Substitutions in a nanobody against a Burkholderiales membrane protein

The target is an integral membrane protein from Burkholderiales, possibly just one domain of it. The site spans strands and loops, mixing aromatic and acidic side chains.

Target sequence: MVRWQLLLLSMLLPLFPLPSVAQDATLHRALLGLWCNSEDGGRSCWAWDEFHADGRFEACGRTEDDPRPFHGAGRVDISGARMCYTVTAASENFWLRPGQRYCTDIVAIDALTHRYRDLDTQAEFTLYRRAPGDKHCPG

Starting nanobody: EVQLVESGGGLVQPGRSLTLSCAASGFTLKGFIIGWYRQAPGKQRELVAAIMFGKIQIADSVKGRFTISRDNAKNSIYLQMNSLRPEDTALYYCAAHDLMSSQLYWGQGTQVTVSS

In silico complex, binder last:
Amino acid sequence: MVRWQLLLLSMLLPLFPLPSVAQDATLHRALLGLWCNSEDGGRSCWAWDEFHADGRFEACGRTEDDPRPFHGAGRVDISGARMCYTVTAASENFWLRPGQRYCTDIVAIDALTHRYRDLDTQAEFTLYRRAPGDKHCPG
Amino acid sequence: EVQLVESGGGLVQPGRSLTLSCAASGFTLKGFIIGWYRQAPGKQRELVAAIMFGKIQIADSVKGRFTISRDNAKNSIYLQMNSLRPEDTALYYCAAHDLMSSQLYWGQGTQVTVSS
Repeated sequence: MVRWQLLLLSMLLPLFPLPSVAQDATLHRALLGLWCNSEDGGRSCWAWDEFHADGRFEACGRTEDDPRPFHGAGRVDISGARMCYTVTAASENFWLRPGQRYCTDIVAIDALTHRYRDLDTQAEFTLYRRAPGDKHCPG
Repeated sequence: EVQLVESGGGLVQPGRSLTLSCAASGFTLKGFIIGWYRQAPGKQRELVAAIMFGKIQIADSVKGRFTISRDNAKNSIYLQMNSLRPEDTALYYCAAHDLMSSQLYWGQGTQVTVSS
């Protein structure tokens, strides 16, 4: 008499959320490259944000109400869906100051768009991915 | 100190337009996110439109009818409200988020009532 004992593989699914380190790395990879600030769905760009594998960011552009170009630079870090900028250098007319830290929530990143939310106002803004050769810092 | 003063609210008929104004003092527009919010009786406050540096967001519920603009000479932010509907009836607030201090400043609000 052959008895087949099915070993119940007790798959203990982790009751914990997925590790935030793996999600952080995935979101950071999706963030890499060049992003366009645009009010027409990415057809024209008034500013550029660029994110690098070593955690640096660079920004440049010009707003319509200031004839002077702006520049900013610093670092970005991601923890869960929280993305924070730490500014290390900025032109006088940049929207953030050196030493300032600013955090958002990532709503979505895909091959075409990055949508983020300001924590206090809940305003959401969209960046549009561009090829590296499209970058054009004025001035 | 940041101060925000709203104006331009009132009673209007459906289909009409209003322009709300928010006069700001004590800041430059750089380093701030400025928005219009509304709260109808019995409802949660909702974001209507926002401007940050050169970026604009309009809430889906009012897209195509409302626009936000800025006049730096007057240090003012405007909400243009077209094709008004009864469901747009609310107390409208201007708010400014100072990104350096992480403080959020509110105006006192202006009432918009859309009724026949």

Every structure and outcome here is a computed prediction of the interface, with nothing measured at the bench. Numbering is sequential along each chain, without an antibody scheme, and all substitutions are in the binder.

The first mutant is p.Met52Lys in CDR2, where methionine lies against target Trp95, Tyr116 and Phe125. It is predicted to bind far more weakly than the start. No reliable pose emerges, probably because this aromatic patch accommodates a buried charge poorly.

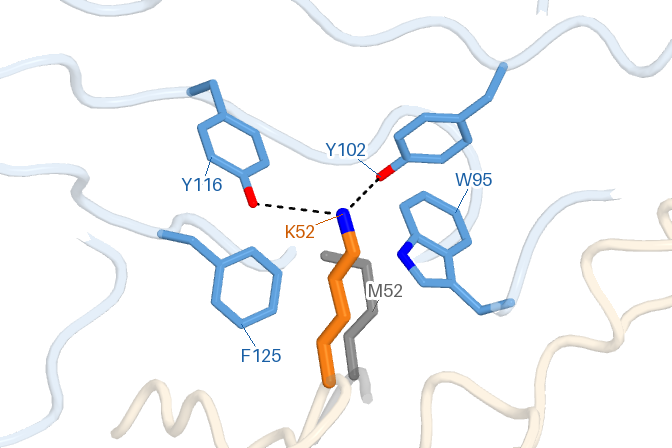
p.Met52Lys with target Trp95, Tyr116 and Phe125, showing the old side chain gray, the new orange and the target's residues blue. Each close-up shows one of several predicted models, with close polar atoms joined by dashes; the description keeps to bonds found in a majority of the models.

Next, p.Gly54Met replaces a CDR2 glycine that only grazes target Glu39, Trp46 and Thr63. Predicted binding is about the same, so the start remains the current lead. Methionine rests on target Trp46, Thr63 and Glu64, but losses elsewhere, including binder Arg70's salt bridge to target Asp65, may offset that packing.

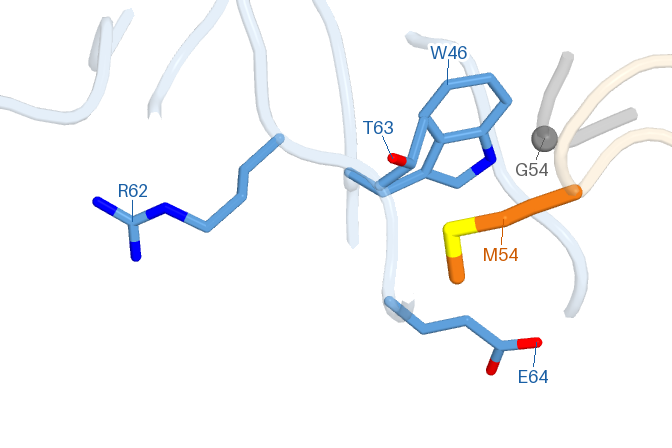
p.Gly54Met beside target Trp46, Thr63 and Glu64.

In CDR1, p.Lys30Asp changes a lysine that pairs with target Asp66, touches Asn93 and sits near Arg68. The predicted effect is strongly negative. The binder cannot be placed with confidence; repulsion from target Asp66 is a plausible cause.

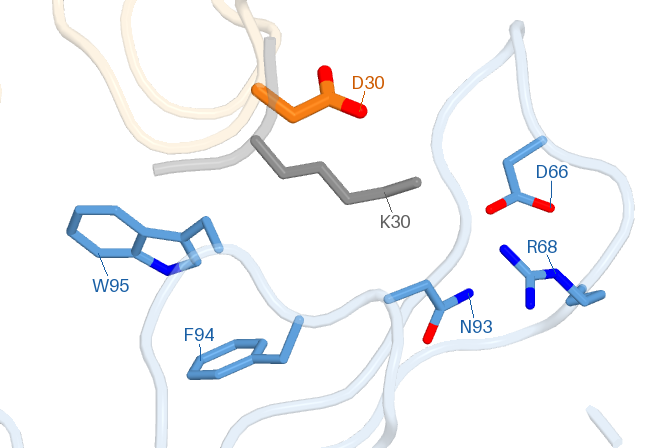
p.Lys30Asp laid onto the earlier pose, with target Asp66, Arg68 and Asn93.

In CDR3, p.His97Val removes a histidine that hydrogen-bonds to target Asp118 and Asp120 and leans on Thr121. This mutant is predicted to bind far worse. Its pose is uncertain, and valine presumably leaves those carboxylates without a polar partner.

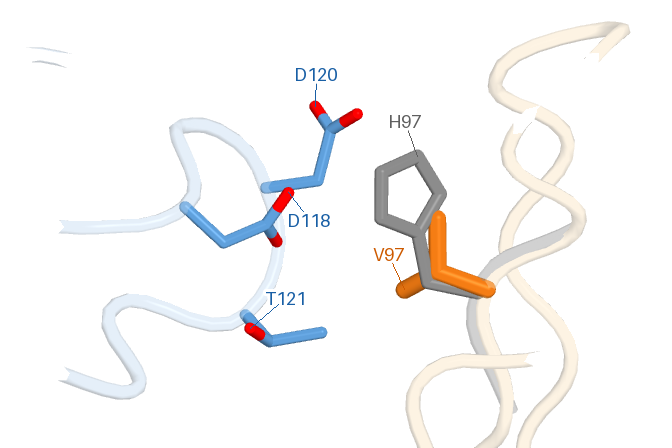
p.His97Val laid onto the earlier pose, with target Asp118, Asp120 and Thr121.

With p.His97Tyr, the same aspartate-facing histidine becomes a larger ring. Binding is predicted to be much weaker than the current lead's. There is no dependable pose, which suggests that a bulky, neutral side chain suits this acidic loop poorly even when it can hydrogen-bond.

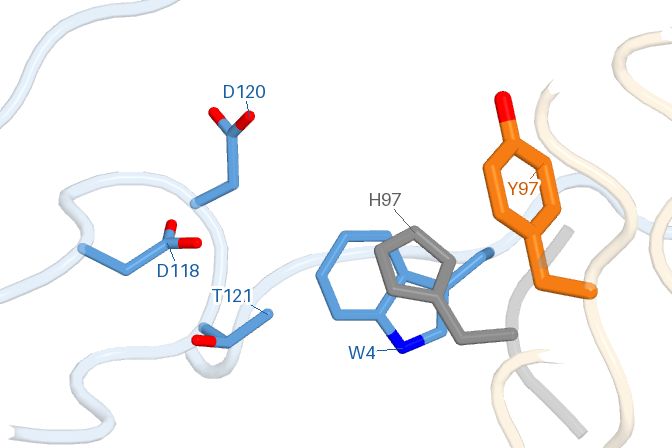
p.His97Tyr near target Asp118, Asp120 and Thr121.

The pair p.Ile56Leu and p.Ser102Met alters peripheral residues: the CDR2 isoleucine brushes target Glu39 and Phe125, and the CDR3 serine brushes target Asp120. Together they have a large negative predicted effect. No trustworthy pose results, and such light contacts neither explain the loss nor single out a substitution.

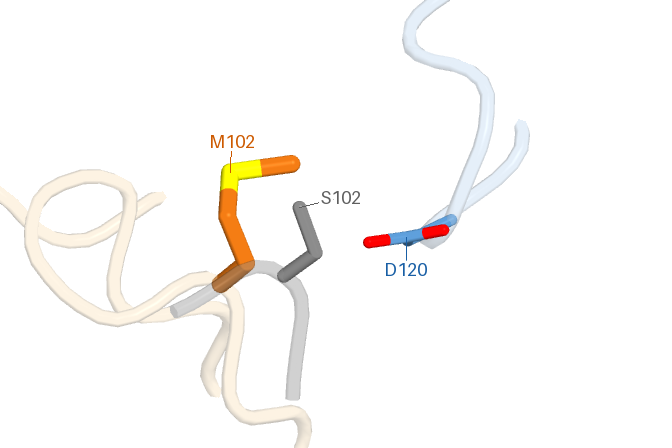
p.Ser102Met beside target Asp120.

In CDR2, p.Gln57Ser shortens a glutamine that lies along target Ala123 and Glu124 and hydrogen-bonds to the Glu124 backbone. The mutant is predicted to bind far more tightly and becomes the current lead. Serine keeps that bond and contacts target Ala123 and Phe125. Binder Ile56 now meets target Glu39, though binder Tyr37 loses its bond to the target Thr121 backbone. The smaller residue may let CDR2 settle more comfortably against the strand.

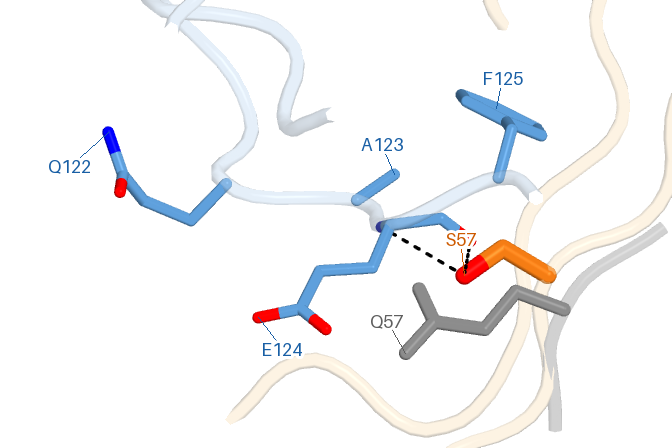
p.Gln57Ser along target Ala123, Glu124 and Phe125.

The next mutant combines p.Lys30His and p.Gly31Phe in CDR1, where lysine touches target Asn93 and glycine skims target Trp95. Predicted binding hardly moves, and neither is kept. Histidine retains the Asn93 contact, while phenylalanine reaches target Trp95 and Arg97 without evident net benefit.

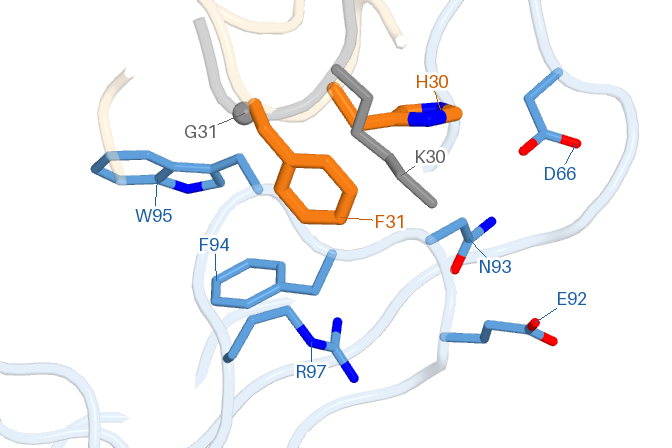
p.Lys30His and p.Gly31Phe with target Asn93, Trp95 and Arg97.

The substitution p.Phe53Met replaces a CDR2 ring nestled among target Trp46, Thr63, Phe70, Phe94 and Trp95. It is predicted to bind much worse. Methionine misses Phe70 and Phe94, and binder Met52 loses target Trp95. A flexible chain probably fills this aromatic pocket less well than a flat ring.

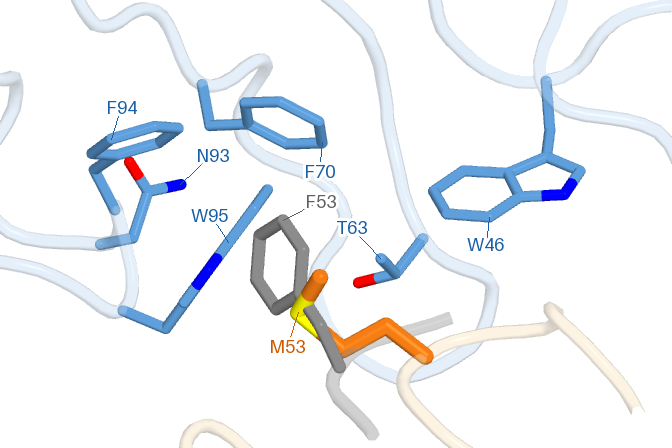
p.Phe53Met among target Trp46, Phe70, Phe94 and Trp95.

Then comes p.His97Lys, at a histidine that in the current lead hydrogen-bonds to target Asp120 and touches Thr121. The predicted effect is positive, and lysine is carried forward. It forms salt bridges with target Asp118 and Asp120, and binder Tyr37 regains its bond to the target backbone. A positive charge on a flexible arm likely complements this loop as valine and tyrosine cannot.

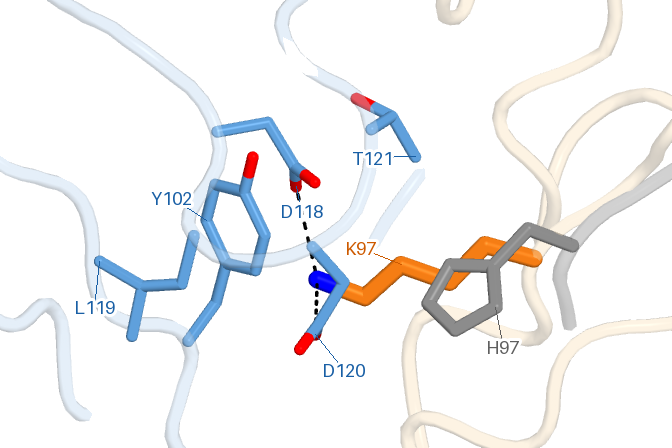
p.His97Lys with target Asp118, Asp120 and Thr121.

In CDR1, p.Lys30Val comes with p.Ile33Leu. The lysine now pairs with target Glu92 and touches Asn93, while the isoleucine sits on target Asp118, Thr121 and Phe125. This mutant is predicted to bind better and takes over as the current lead. Valine makes only glancing contact, whereas leucine keeps its predecessor's partners and adds target Ala123. Leucine may fit more snugly, but the credit cannot be divided. A salt bridge from binder position 30 appears dispensable.

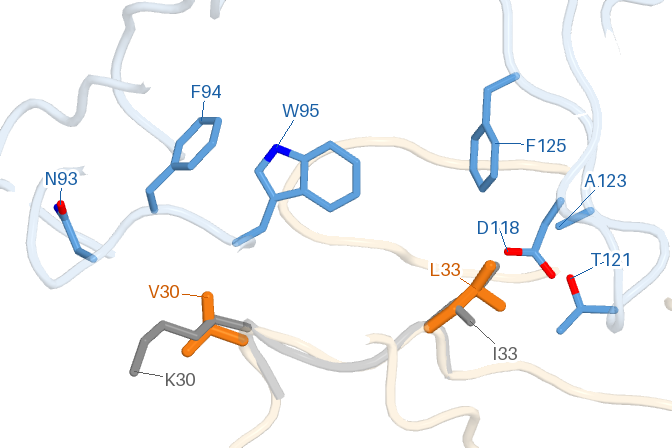
p.Lys30Val and p.Ile33Leu with target Asn93, Asp118, Thr121, Ala123 and Phe125.

In CDR3, p.Met100Tyr exchanges a methionine resting on target Arg97 and Gln100. The predicted effect is neutral, so methionine stays. Tyrosine touches the same residues, suggesting some latitude in shape here.

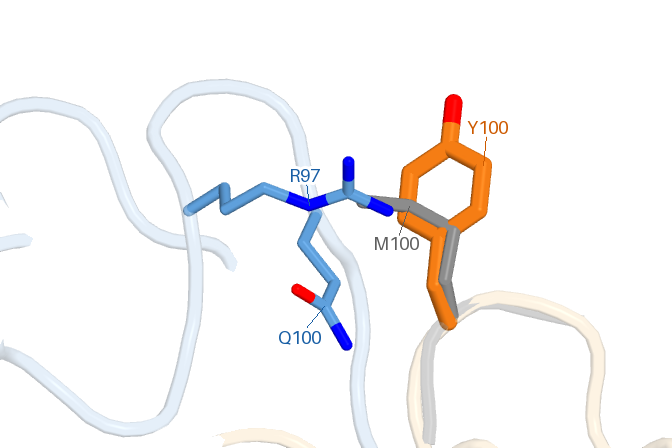
p.Met100Tyr against target Arg97 and Gln100.

Now p.Gly31Phe appears alone, at the glycine that skims target Trp95. Predicted binding is essentially unchanged, and glycine is retained. The ring again contacts target Trp95 and Arg97, while binder Ile56 loses a backbone hydrogen bond to target Glu39. There seems to be room for bulk but little reward.

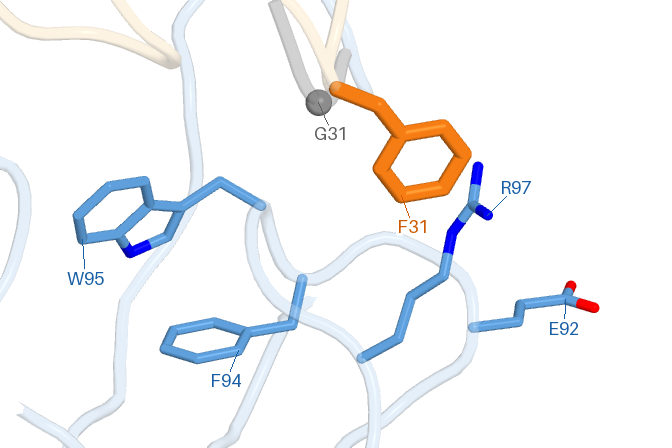
p.Gly31Phe beside target Trp95 and Arg97.

The CDR2 pair p.Ala50Ser and p.Gly54Arg changes an alanine just reaching target Ala123 and the glycine grazing target Glu39, Trp46 and Thr63. The mutant is predicted to bind far more weakly. Serine remains marginal and arginine gains a salt bridge to target Glu39, but binder Met52 loses target Trp95 and Tyr102. The pair may pull the loop off its aromatic seat. Since methionine is tolerated at binder position 54, losing glycine is unlikely to be the whole explanation.

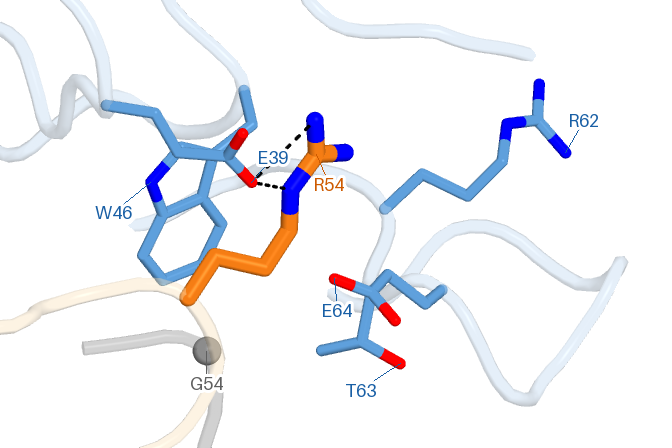
p.Gly54Arg with target Glu39, Trp46, Thr63 and Glu64.

Another CDR2 pair, p.Phe53Ile and p.Ser57Asp, replaces the ring in the aromatic pocket and the serine bonded to the target Glu124 backbone. The predicted effect is sharply negative. Aspartate preserves that bond, but isoleucine keeps only target Thr63. Lost aromatic packing would agree with p.Phe53Met, although the new charge beside target Glu124 could also contribute.

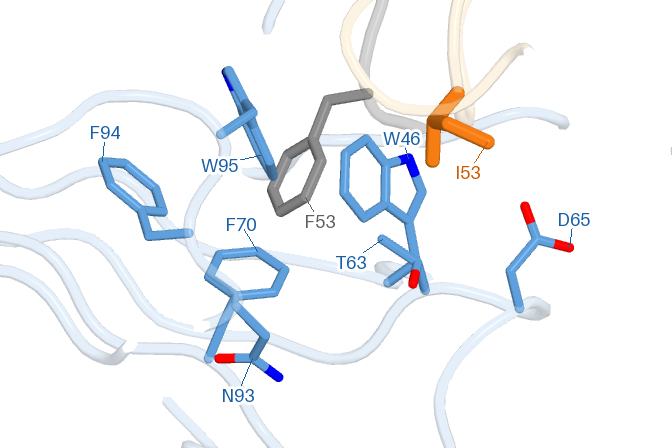
p.Phe53Ile among target Trp46, Thr63, Phe70 and Trp95.

With p.Leu33Phe, a ring replaces the CDR1 leucine lying on target Asp118, Thr121, Ala123 and Phe125. This mutant is predicted to bind worse. Phenylalanine loses Asp118 and Phe125, and binder Lys55 no longer bonds to target Asn37. The ring is probably too bulky, and a new salt bridge from binder Asp60 to target Arg115 does not compensate.

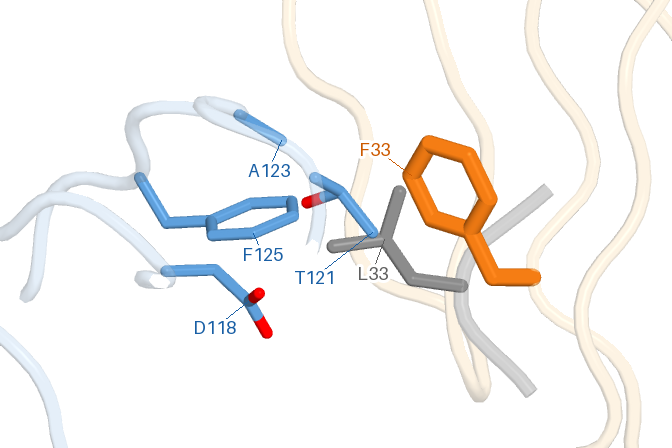
p.Leu33Phe with target Asp118, Thr121, Ala123 and Phe125.

The combination p.Leu33Val and p.Lys55Gln changes that same leucine and a CDR2 lysine that hydrogen-bonds to target Asn37 and Tyr116 while lying against Trp46 and Phe125. Binding is predicted to be far weaker. Valine reaches only target Thr121, and glutamine keeps the lysine's contacts except Asn37. Both may be too short, though their effects cannot be separated.

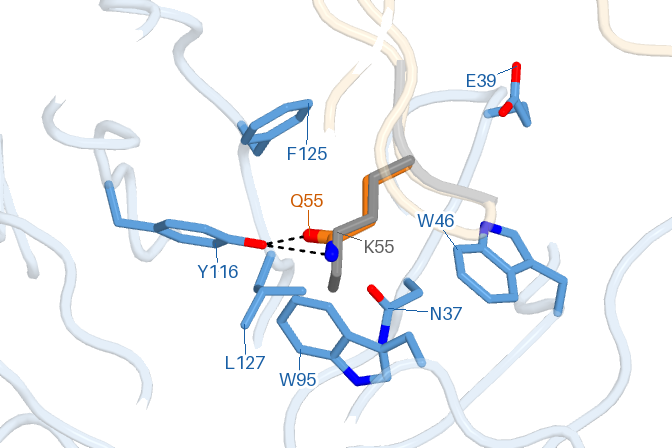
p.Lys55Gln with target Asn37, Trp46, Tyr116 and Phe125.

The best design overall carries p.Lys30Val, p.Ile33Leu, p.Gln57Ser and p.His97Lys. It is predicted to bind far more tightly than the start, with a confidently modelled interface.

Final sequence: EVQLVESGGGLVQPGRSLTLSCAASGFTLVGFLIGWYRQAPGKQRELVAAIMFGKISIADSVKGRFTISRDNAKNSIYLQMNSLRPEDTALYYCAAKDLMSSQLYWGQGTQVTVSS

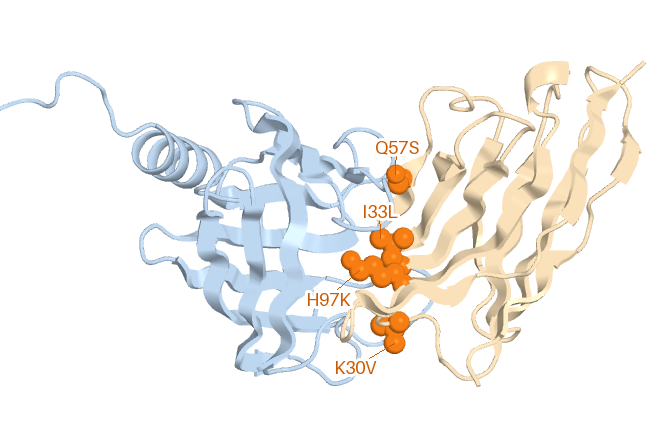
The final complex, with the target pale blue, the binder pale orange and side chains that differ from the start as orange spheres.

For this target, the predictions favor hydrophobic CDR2 side chains on the aromatic patch, with a ring at binder position 53 and methionine at 52. They favor lysine at binder position 97, facing target Asp118 and Asp120, and a small polar serine at 57, against the target Glu124 backbone. A medium aliphatic residue seems to suit binder position 33, and a long hydrogen-bond donor position 55, though that evidence rests largely on paired substitutions. Binder Tyr37, Leu47, Arg70, Asn72 and Leu99 supply further modelled contacts but are untested.

The predictions disfavor lysine at binder position 52, aspartate at 30, valine or tyrosine at 97, phenylalanine at 33 and loss of the ring at 53. Extra packing from binder position 31 or 54 brings no predicted gain, and a new salt bridge appears to be worth little when the central packing is disturbed.